Designing an antibody against a zinc/iron-chelating domain-containing protein

The starting design is an antibody Fv that meets its target, a zinc/iron-chelating domain-containing protein, mainly through CDR-H2 of the heavy chain (HC) and CDR-L1 and CDR-L3 of the light chain (LC).

Target: MRSCGSCTLCCKVLRVEALDKPAGAWCPSCRKGIGCEIYETRPGECRTFGCLWLADEQFPAEMKPERSKIVIALESGGGRVGVYVDPDTPTAWKRPETYAMLKRMAAVQAGRRGQVIVFIRDRAIAVLPDRDEDLGAANVAGKAIHYRQNMMTGRIEVEVTDSAAAPAA

Starting design: VH: EVQLVESGPGLVQPSQSLSITCTVSGFELSTYPIHWVRQSPGKGLEWLGVIAAKDFSLYNAAFISRLSITKDNSKSQVFFKMNSLQPNDTAVYYCDRDGNDDDDEEYWGQGTLVTVSA VL: DVLMTQSPLSLPVSLGDQASISCRSSQTLRFFFSNTFLEWYLQKPGQSPKLLIYKASNRAYGVPDRFSGSGSGTDFTLKISRVEAEDLGVYYCFQDYGLPYTFGGGTKLEIK

Here is the predicted structure of the unmutated complex.
Amino acid sequence: MRSCGSCTLCCKVLRVEALDKPAGAWCPSCRKGIGCEIYETRPGECRTFGCLWLADEQFPAEMKPERSKIVIALESGGGRVGVYVDPDTPTAWKRPETYAMLKRMAAVQAGRRGQVIVFIRDRAIAVLPDRDEDLGAANVAGKAIHYRQNMMTGRIEVEVTDSAAAPAA
Amino acid sequence: EVQLVESGPGLVQPSQSLSITCTVSGFELSTYPIHWVRQSPGKGLEWLGVIAAKDFSLYNAAFISRLSITKDNSKSQVFFKMNSLQPNDTAVYYCDRDGNDDDDEEYWGQGTLVTVSA
Amino acid sequence: DVLMTQSPLSLPVSLGDQASISCRSSQTLRFFFSNTFLEWYLQKPGQSPKLLIYKASNRAYGVPDRFSGSGSGTDFTLKISRVEAEDLGVYYCFQDYGLPYTFGGGTKLEIK
């Protein structure tokens, strides 16, 4: 039913480690407005990516990423709603109807151990039911974002940690 | 098949702690969330909290200062502890297995009555 | 907190009647992919609650098709097309949209 058509925004906003492609920079294999030149052999990260606008026809038509400048994806089996913003329009996620939608997603995610994270290049912002929390340069390799319930207040708190990796063999 | 059985003290004195064990069978505790709900004449049904398949717990904010939910997957047991009980904590306490990604069926224990003496 | 308001509080019926129970939430429970985080439970005397309907309109396993749920956003209805004796008890709506999860106050379905 829905197709990307001329939309190629995910090829810009997503970080793709397999291609050493930073977030916010156009993928060299992308023909802007046409599509991915390596679609059939694209990395696993791109294969498992699911644009919410494509996946849910009830998602508002005006949220098509080429118009909204935002790619929204359900990641980690639904454990994260990733909100990838075109860095040329960094406030696109704060438009009133868009922001209200993100807050509704945050409310649902809070009870399901889920996250709503806005990504603008290397910057990550956690969208929580009661606040937004700027996490700094947390959209980079080696960083992990964790949610925890504060046992004294009941509020969800956010922690960014370094991912320790075993040495390569 | 799937069963949940709550085992609690029945009677608790004011200011004391409540401990309830939910013993489960017929499924792997490590793959399903377990909710706790209580039912009292004055307040009806109240959701208290959940322990997720990966041992992550979330609590109703009204109870979080005195509530702890933990589990031991190898023993198929979920442990509910609530401190500083008062007479209005008198209720039937239930554990409830919610569904997961592969299974949308839900099962409740029969509940255990906890009475806090006046 | 999301307030769940049920009506009526008591619903007397004759066996074979159609019954209709209302639940209203203080905010929308609708989410994407047609997910609506509203459930209906039946509690028979002396028993624990049992799930009847999940996601506003889906019958749980083993629930007869005389039970149907409907609703949009904030207004939800449970219908029983032909009430049987085994349907008597207290019906609760429940939201698991936002923390804390909350139940309605209940509707008692009872014989006239």
């Amino acid at each position: 039913m829905r197709s990307c058509g001329s939309c190629t925004l995910c090829c810009k906003v997503l970080r793709v480690e397999a291609l050493d492609k930073p977030a916010g920079a156009w993928c060299p294999s992308c023909r802007k407005g046409i599509g991915c030149e390596i679609y059939e052999t694209r990395p696993g990260e791109c294969r498992t990516f699911g644009c919410l606008w494509l996946a849910d026809e009830q998602f508002p038509a005006e949220m098509k990423p080429e118009r909204s400048k935002i790619v929204i994806a359900l990641e980690s089996g639904g454990g994260r709603v990733g909100v990838y913003v075109d860095p040329d329009t960094p406030t696109a996620w704060k438009r009133p109807e868009t922001y209200a939608m993100l807050k509704r997603m945050a409310a649902v995610q809070a009870g399901r151990r889920g996250q709503v994270i806005v990504f603008i290049r290397d910057r990550a912002i956690a969208v929580l039911p009661d606040r937004d929390e700027d996490l700094g340069a947390a959209n980079v390799a080696g960083k992990a974002i964790h949610y925890r319930q504060n046992m004294m207040t009941g509020r969800i708190e956010v922690e960014v940690t370094d991912s320790a990796a075993a040495p390569a063999a | 098949e799937v069963q949940l059985v709550e085992s609690g003290p029945g009677l608790v004195q004011p200011s004391q702690s409540l401990s309830i064990t939910c013993t489960v069978s017929g499924f792997e505790l490590s793959t399903y969330p377990i909710h706790w709900v209580r039912q009292s004449p004055g307040k009806g049904l109240e959701w208290l909290g959940v322990i997720a398949a990966k041992d992550f717990s979330l609590y109703n904010a009204a109870f979080i200062s005195r509530l702890s939910i933990t589990k031991d997957n190898s023993k198929s047991q979920v442990f509910f502890k609530m401190n500083s009980l008062q007479p209005n904590d008198t209720a039937v306490y239930y554990c409830d297995r919610d569904g997961n990604d592969d299974d949308d069926e839900e099962y409740w224990g029969q509940g255990t009555l906890v009475t806090v003496s006046a | 907190d999301v307030l769940m308001t049920q009506s009526p509080l008591s619903l007397p019926v004759s066996l074979g009647d159609q019954a209709s129970i209302s639940c209203r939430s203080s905010q929308t429970l609708r989410f994407f992919f047609s997910n609506t985080f509203l459930e209906w439970y039946l509690q028979k005397p002396g028993q624990s609650p049992k799930l009847l309907i999940y996601k506003a309109s889906n019958r749980a396993y083993g629930v007869p098709d005389r039970f149907s749920g409907s609703g949009s956003g904030t207004d939800f209805t449970l219908k029983i097309s032909r009430v049987e004796a085994e349907d008597l008890g207290v019906y609760y709506c429940f939201q698991d949209y936002g923390l804390p999860y909350t139940f309605g106050g209940g509707t008692k379905l009872e014989i006239k």

Numbering is sequential along each chain, and antibody residues are marked HC or LC. LC Phe31, Phe32 and Phe33 cover a hydrophobic patch including target Leu52, Phe59 and Met105. LC Phe37, Asp96 and Tyr101 surround target Arg112 at the end of a helix, while CDR-H2 lies along target Arg113, Gln149 and Met151. All structures and effects on binding here are computed, not measured.

1. HC Phe56 rests against target Arg113. What does HC p.Phe56Trp do? Computed binding goes up, and this design becomes the current lead. The tryptophan reaches target Arg112 as well as Arg113, and LC Tyr97 gains a hydrogen bond to the backbone of target Arg104. The broader ring probably gives the arginines more surface to lie against.

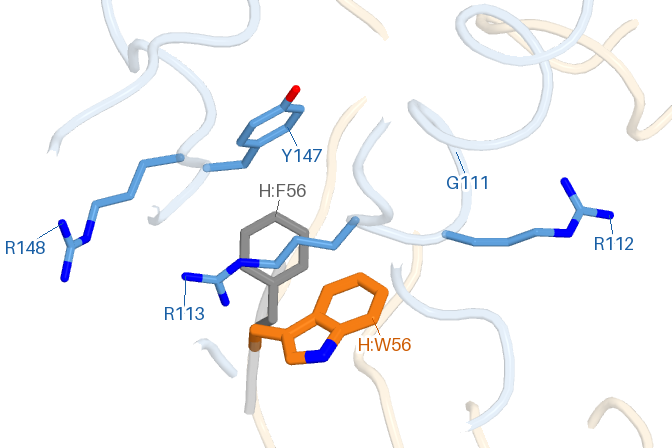
HC p.Phe56Trp near target Arg112 and Arg113, with the old side chain gray, the new one orange and target residues blue. Only one of the repeated predictions is pictured each time, with dashes for its possible hydrogen bonds; the description keeps to bonds found in a majority of the models.

2. LC Leu99 sits against target Ala110 and Gly111. How does LC p.Leu99Tyr fare? It comes out far behind in the prediction and is dropped. The tyrosine cannot be placed reliably, so no contacts explain the result. A rigid ring may be too bulky this close to the helix.

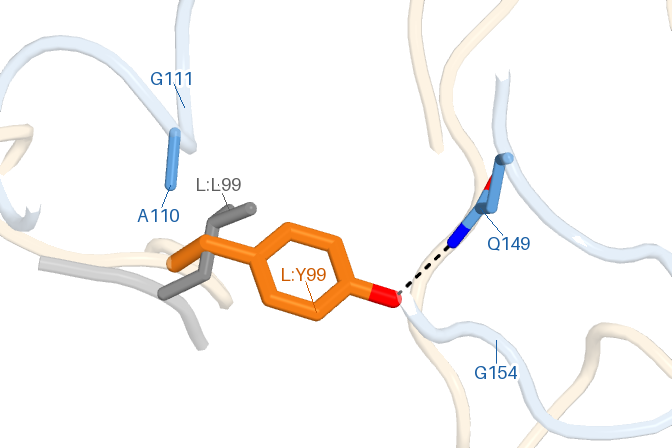
LC p.Leu99Tyr with target Ala110, Gly111 and Gln149.

3. Neither HC Lys54 nor LC Arg30 touches the target consistently. What follows from HC p.Lys54Asp/LC p.Arg30Tyr? The pair comes out ahead in the prediction, and both are kept. The aspartate forms a salt bridge with target Arg113, and the tyrosine hydrogen-bonds to target Asp56. Either could help, as could removing positive charge near an arginine-rich surface, but their contributions cannot be separated.

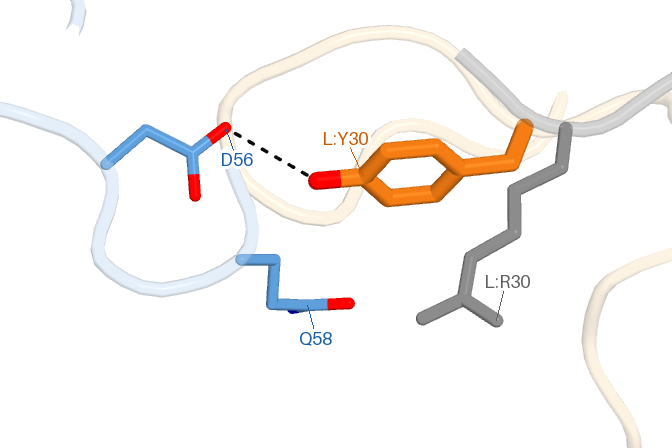
LC p.Arg30Tyr with target Asp56 and Gln58.

4. HC Leu58 contacts target Gly111 and Gln149. Where does HC p.Leu58Lys take computed binding? It goes down, so leucine stays. The lysine only brushes target Ala110, Gln149, Gly154 and Ile156. HC Ser57 gains a backbone hydrogen bond to target Gln149, but HC Tyr59 leaves target Met151 and LC Ser34 loses its bond to target Gln58. Trading hydrophobic contact for an unpaired charge is the likely cost.

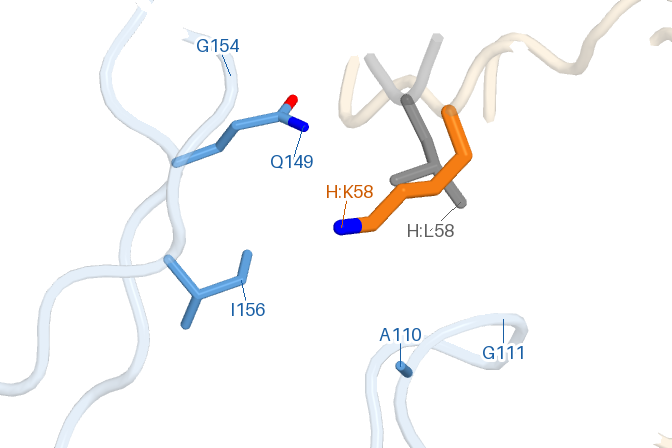
HC p.Leu58Lys among target Ala110, Gly111, Gln149 and Ile156.

5. In the current lead, HC Trp56 lies against target Arg113. How does HC p.Trp56Met compare? This design falls behind in the prediction, and tryptophan remains. Methionine reaches the same arginine, which suggests that a flat aromatic face suits the guanidinium group better than a flexible chain does.

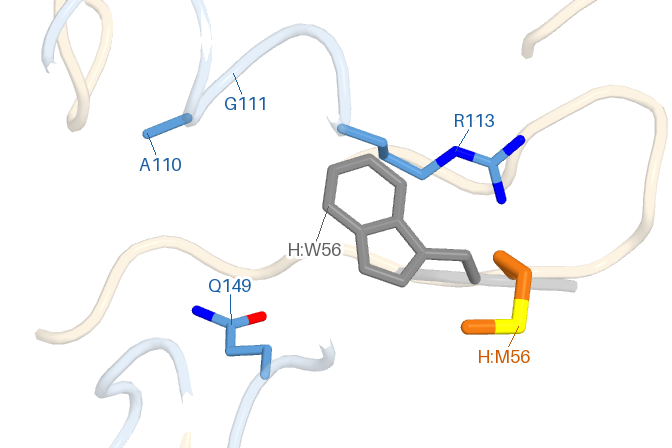
HC p.Trp56Met beside target Gly111, Arg113 and Gln149.

6. LC Thr28 grazes target Arg104, and LC Leu99 meets target Ala110 and Gly111. What happens with LC p.Thr28Ile/LC p.Leu99Phe? Computed binding goes down, and neither is kept. The isoleucine settles against target Arg104 and LC Phe32 picks up target Val81, but the new phenylalanine only skims target Ala107, Gly111 and Gln149. Given design 2, the ring at LC 99 is the likelier cause, though it is not isolated here.

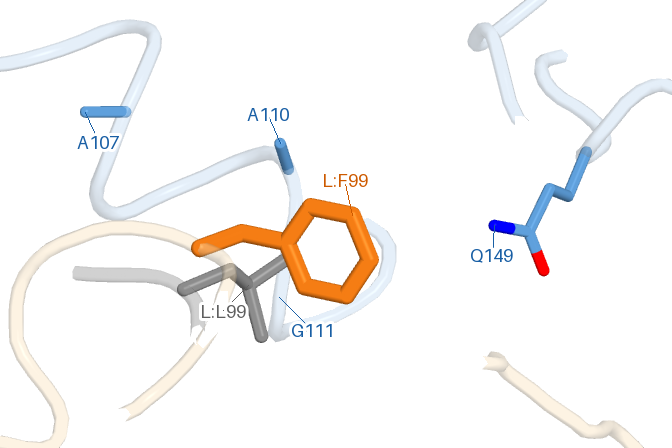
LC p.Leu99Phe with target Ala107, Ala110, Gly111 and Gln149.

7. HC Ala52 hardly reaches target Arg113, while LC Phe37 leans on target Val108 and Arg112. How does HC p.Ala52Trp/LC p.Phe37Asp do? It comes out behind in the prediction and is set aside. The tryptophan contacts target Gly111 and Arg113, and the aspartate forms a salt bridge with target Arg112. Neighbouring residues gain some contacts, but HC Leu58 loses target Gln149, HC Tyr59 loses target Met151 and LC Ser34 loses target Gln58. The losses may outweigh the gains, and either substitution could be responsible.

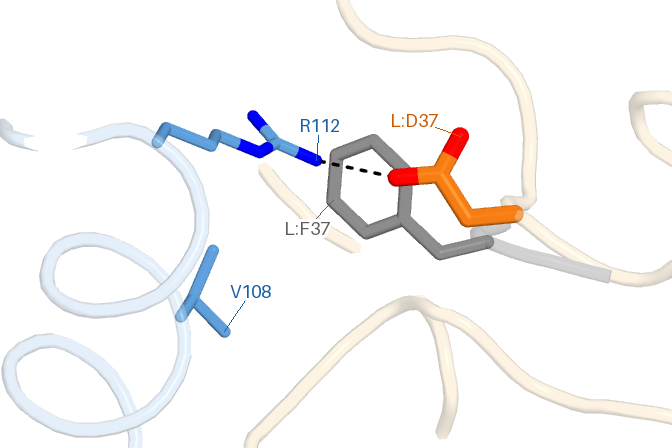
LC p.Phe37Asp with target Val108 and Arg112.

8. HC Tyr59 touches target Met151. What is the effect of HC p.Tyr59Arg? The prediction is about level, so the current lead stands. Arginine keeps that contact and hydrogen-bonds to the methionine's backbone, while HC Leu58 loses target Gln149. The changes may simply cancel.

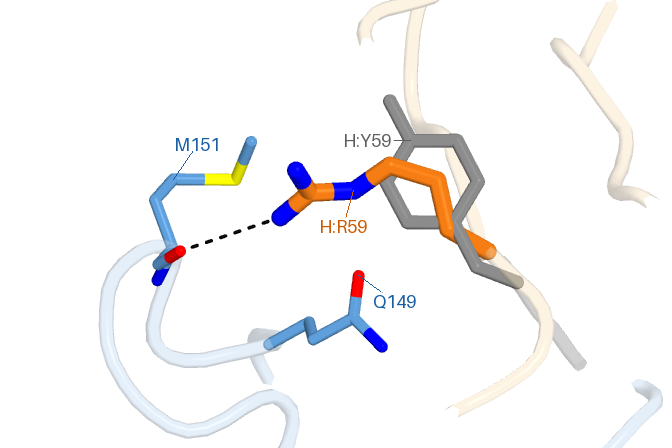
HC p.Tyr59Arg near target Gln149 and Met151.

9. LC Gly98 makes only glancing contact with target Ala107. What does LC p.Gly98Leu bring? Computed binding goes up, and the substitution joins the current lead. Leucine lies against target Ala107 and Val108, probably covering hydrophobic helix surface that glycine leaves open. HC Trp56 also gains target Arg148 and LC Tyr97 hydrogen-bonds to target Arg104, although CDR-L1 gives up some contact with target Asp56, Gln58 and Val108.

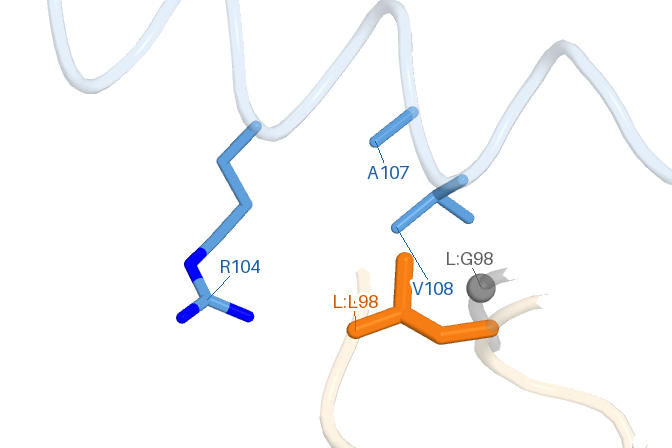
LC p.Gly98Leu with target Arg104, Ala107 and Val108.

10. LC Leu99 still meets target Ala110 and Gly111. How does LC p.Leu99Pro turn out? The design comes out behind in the prediction, and leucine is retained. Proline contacts only target Gly111. Its shorter reach, or its constraint on the loop backbone, may account for the drop.

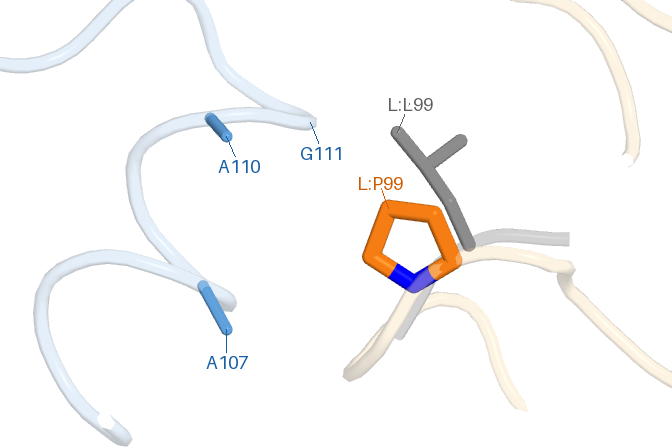
LC p.Leu99Pro beside target Ala107, Ala110 and Gly111.

11. HC Ala52 grazes target Arg113, while LC Phe33 contacts target Leu52, Ala55 and Leu74 and hydrogen-bonds through its backbone to target Asp56. What comes of HC p.Ala52Asn/LC p.Phe33Gly? Computed binding goes up, and both carry forward. Asparagine rests against target Arg113, and glycine keeps only the backbone bond. LC Phe31 gains target Val81, and LC Phe32 gains target Gln58 and Pro60. Removing one ring may let its neighbours settle, though neither substitution can be credited alone.

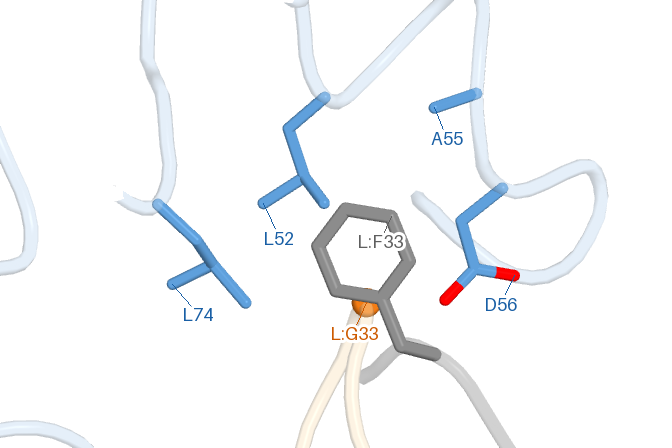
LC p.Phe33Gly with target Leu52, Ala55, Asp56 and Leu74.

12. LC Phe37 now touches just target Arg112. What does LC p.Phe37Asp do by itself? It trails the current lead in the prediction and is discarded. The aspartate forms a salt bridge with target Arg112 and LC Phe32 gains target Met101, but LC Asp96 loses both its salt bridge and its backbone hydrogen bond to that arginine. The new charge seems to displace an existing partner while sacrificing aromatic contact.

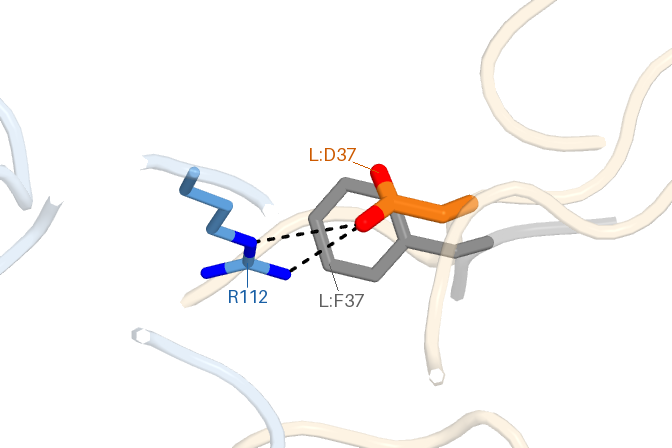
LC p.Phe37Asp next to target Arg112.

13. LC Phe32 contacts target Leu52, Gln58, Phe59, Pro60 and Met105, and LC Ser34 skims target Leu74. Where does LC p.Phe32Ala/LC p.Ser34Trp land? Computed binding goes down, leaving the current lead unchanged. Alanine retains only target Phe59. Tryptophan reaches target Leu74, Val81, Val108 and Gln109, while LC Phe31 loses that glutamine. The added ring probably fails to make up for the one removed, though the two effects are not separated.

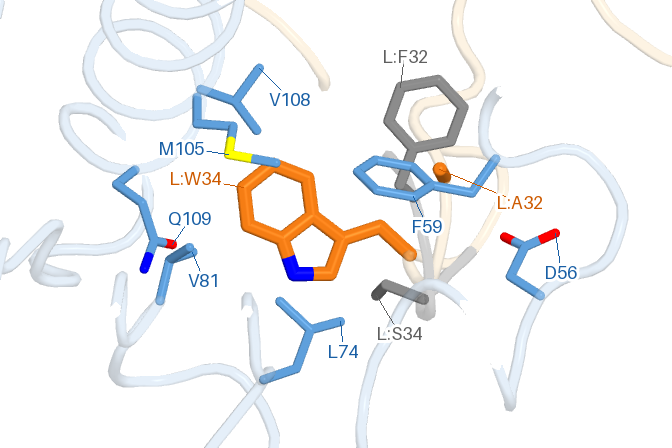
LC p.Phe32Ala/LC p.Ser34Trp among target Phe59, Leu74, Val81, Met105, Val108 and Gln109.

14. HC Leu58 now rests on target Gly111. What about HC p.Leu58Met? Computed binding stays about the same, and the substitution is not adopted. Methionine keeps target Gly111 and adds target Arg113. This position appears to accept either uncharged, hydrophobic chain more readily than lysine.

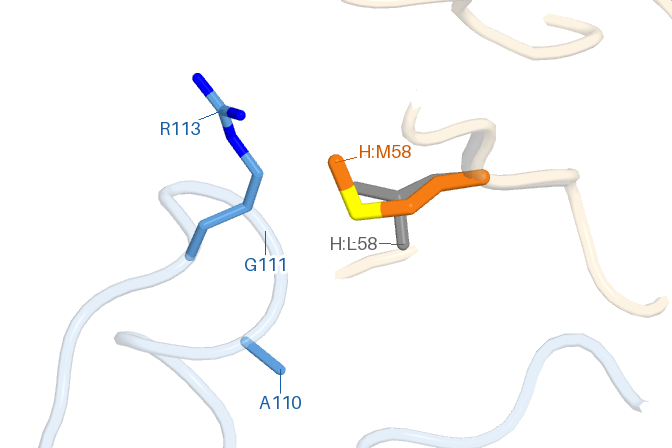
HC p.Leu58Met with target Ala110, Gly111 and Arg113.

The best overall is design 11, which comes out far ahead of the start in the prediction and has a confidently modelled interface. It carries HC p.Ala52Asn/p.Lys54Asp/p.Phe56Trp and LC p.Arg30Tyr/p.Phe33Gly/p.Gly98Leu.

Final design: VH: EVQLVESGPGLVQPSQSLSITCTVSGFELSTYPIHWVRQSPGKGLEWLGVINADDWSLYNAAFISRLSITKDNSKSQVFFKMNSLQPNDTAVYYCDRDGNDDDDEEYWGQGTLVTVSA VL: DVLMTQSPLSLPVSLGDQASISCRSSQTLYFFGSNTFLEWYLQKPGQSPKLLIYKASNRAYGVPDRFSGSGSGTDFTLKISRVEAEDLGVYYCFQDYLLPYTFGGGTKLEIK

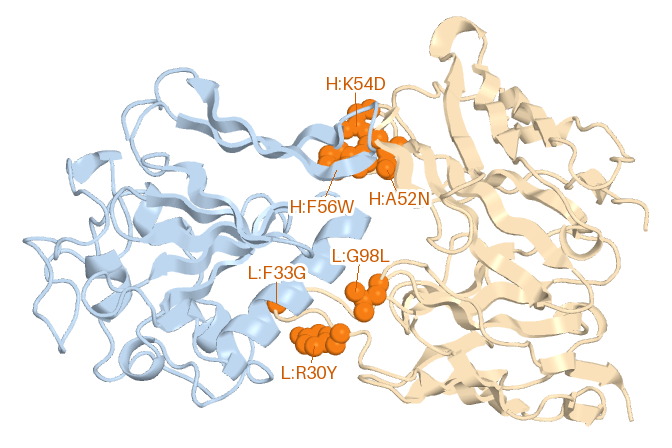
The whole final complex, with the target pale blue, the antibody pale orange and side chains that differ from the start as orange spheres.

The predictions favor a binder that gives each of target Arg112 and Arg113 an aromatic face and an acidic partner: LC Phe37 and Asp96 for the first, HC Trp56 and Asp54 for the second. They favor leucines at LC 98 and 99 along the target helix, leucine or methionine at HC 58, and LC Phe31 and Phe32 on the hydrophobic patch. Hydrogen bonds from LC Tyr30 and the LC Gly33 backbone hold target Asp56, although these two residues, like HC Asn52 and Asp54, are supported only by paired substitutions.

The predictions disfavor an aromatic ring or proline at LC 99, lysine at HC 58, and replacing the rings at HC 56, LC 37 and probably LC 32 with non-aromatic side chains. A new salt bridge or hydrogen bond need not raise computed binding when existing contacts are lost with it.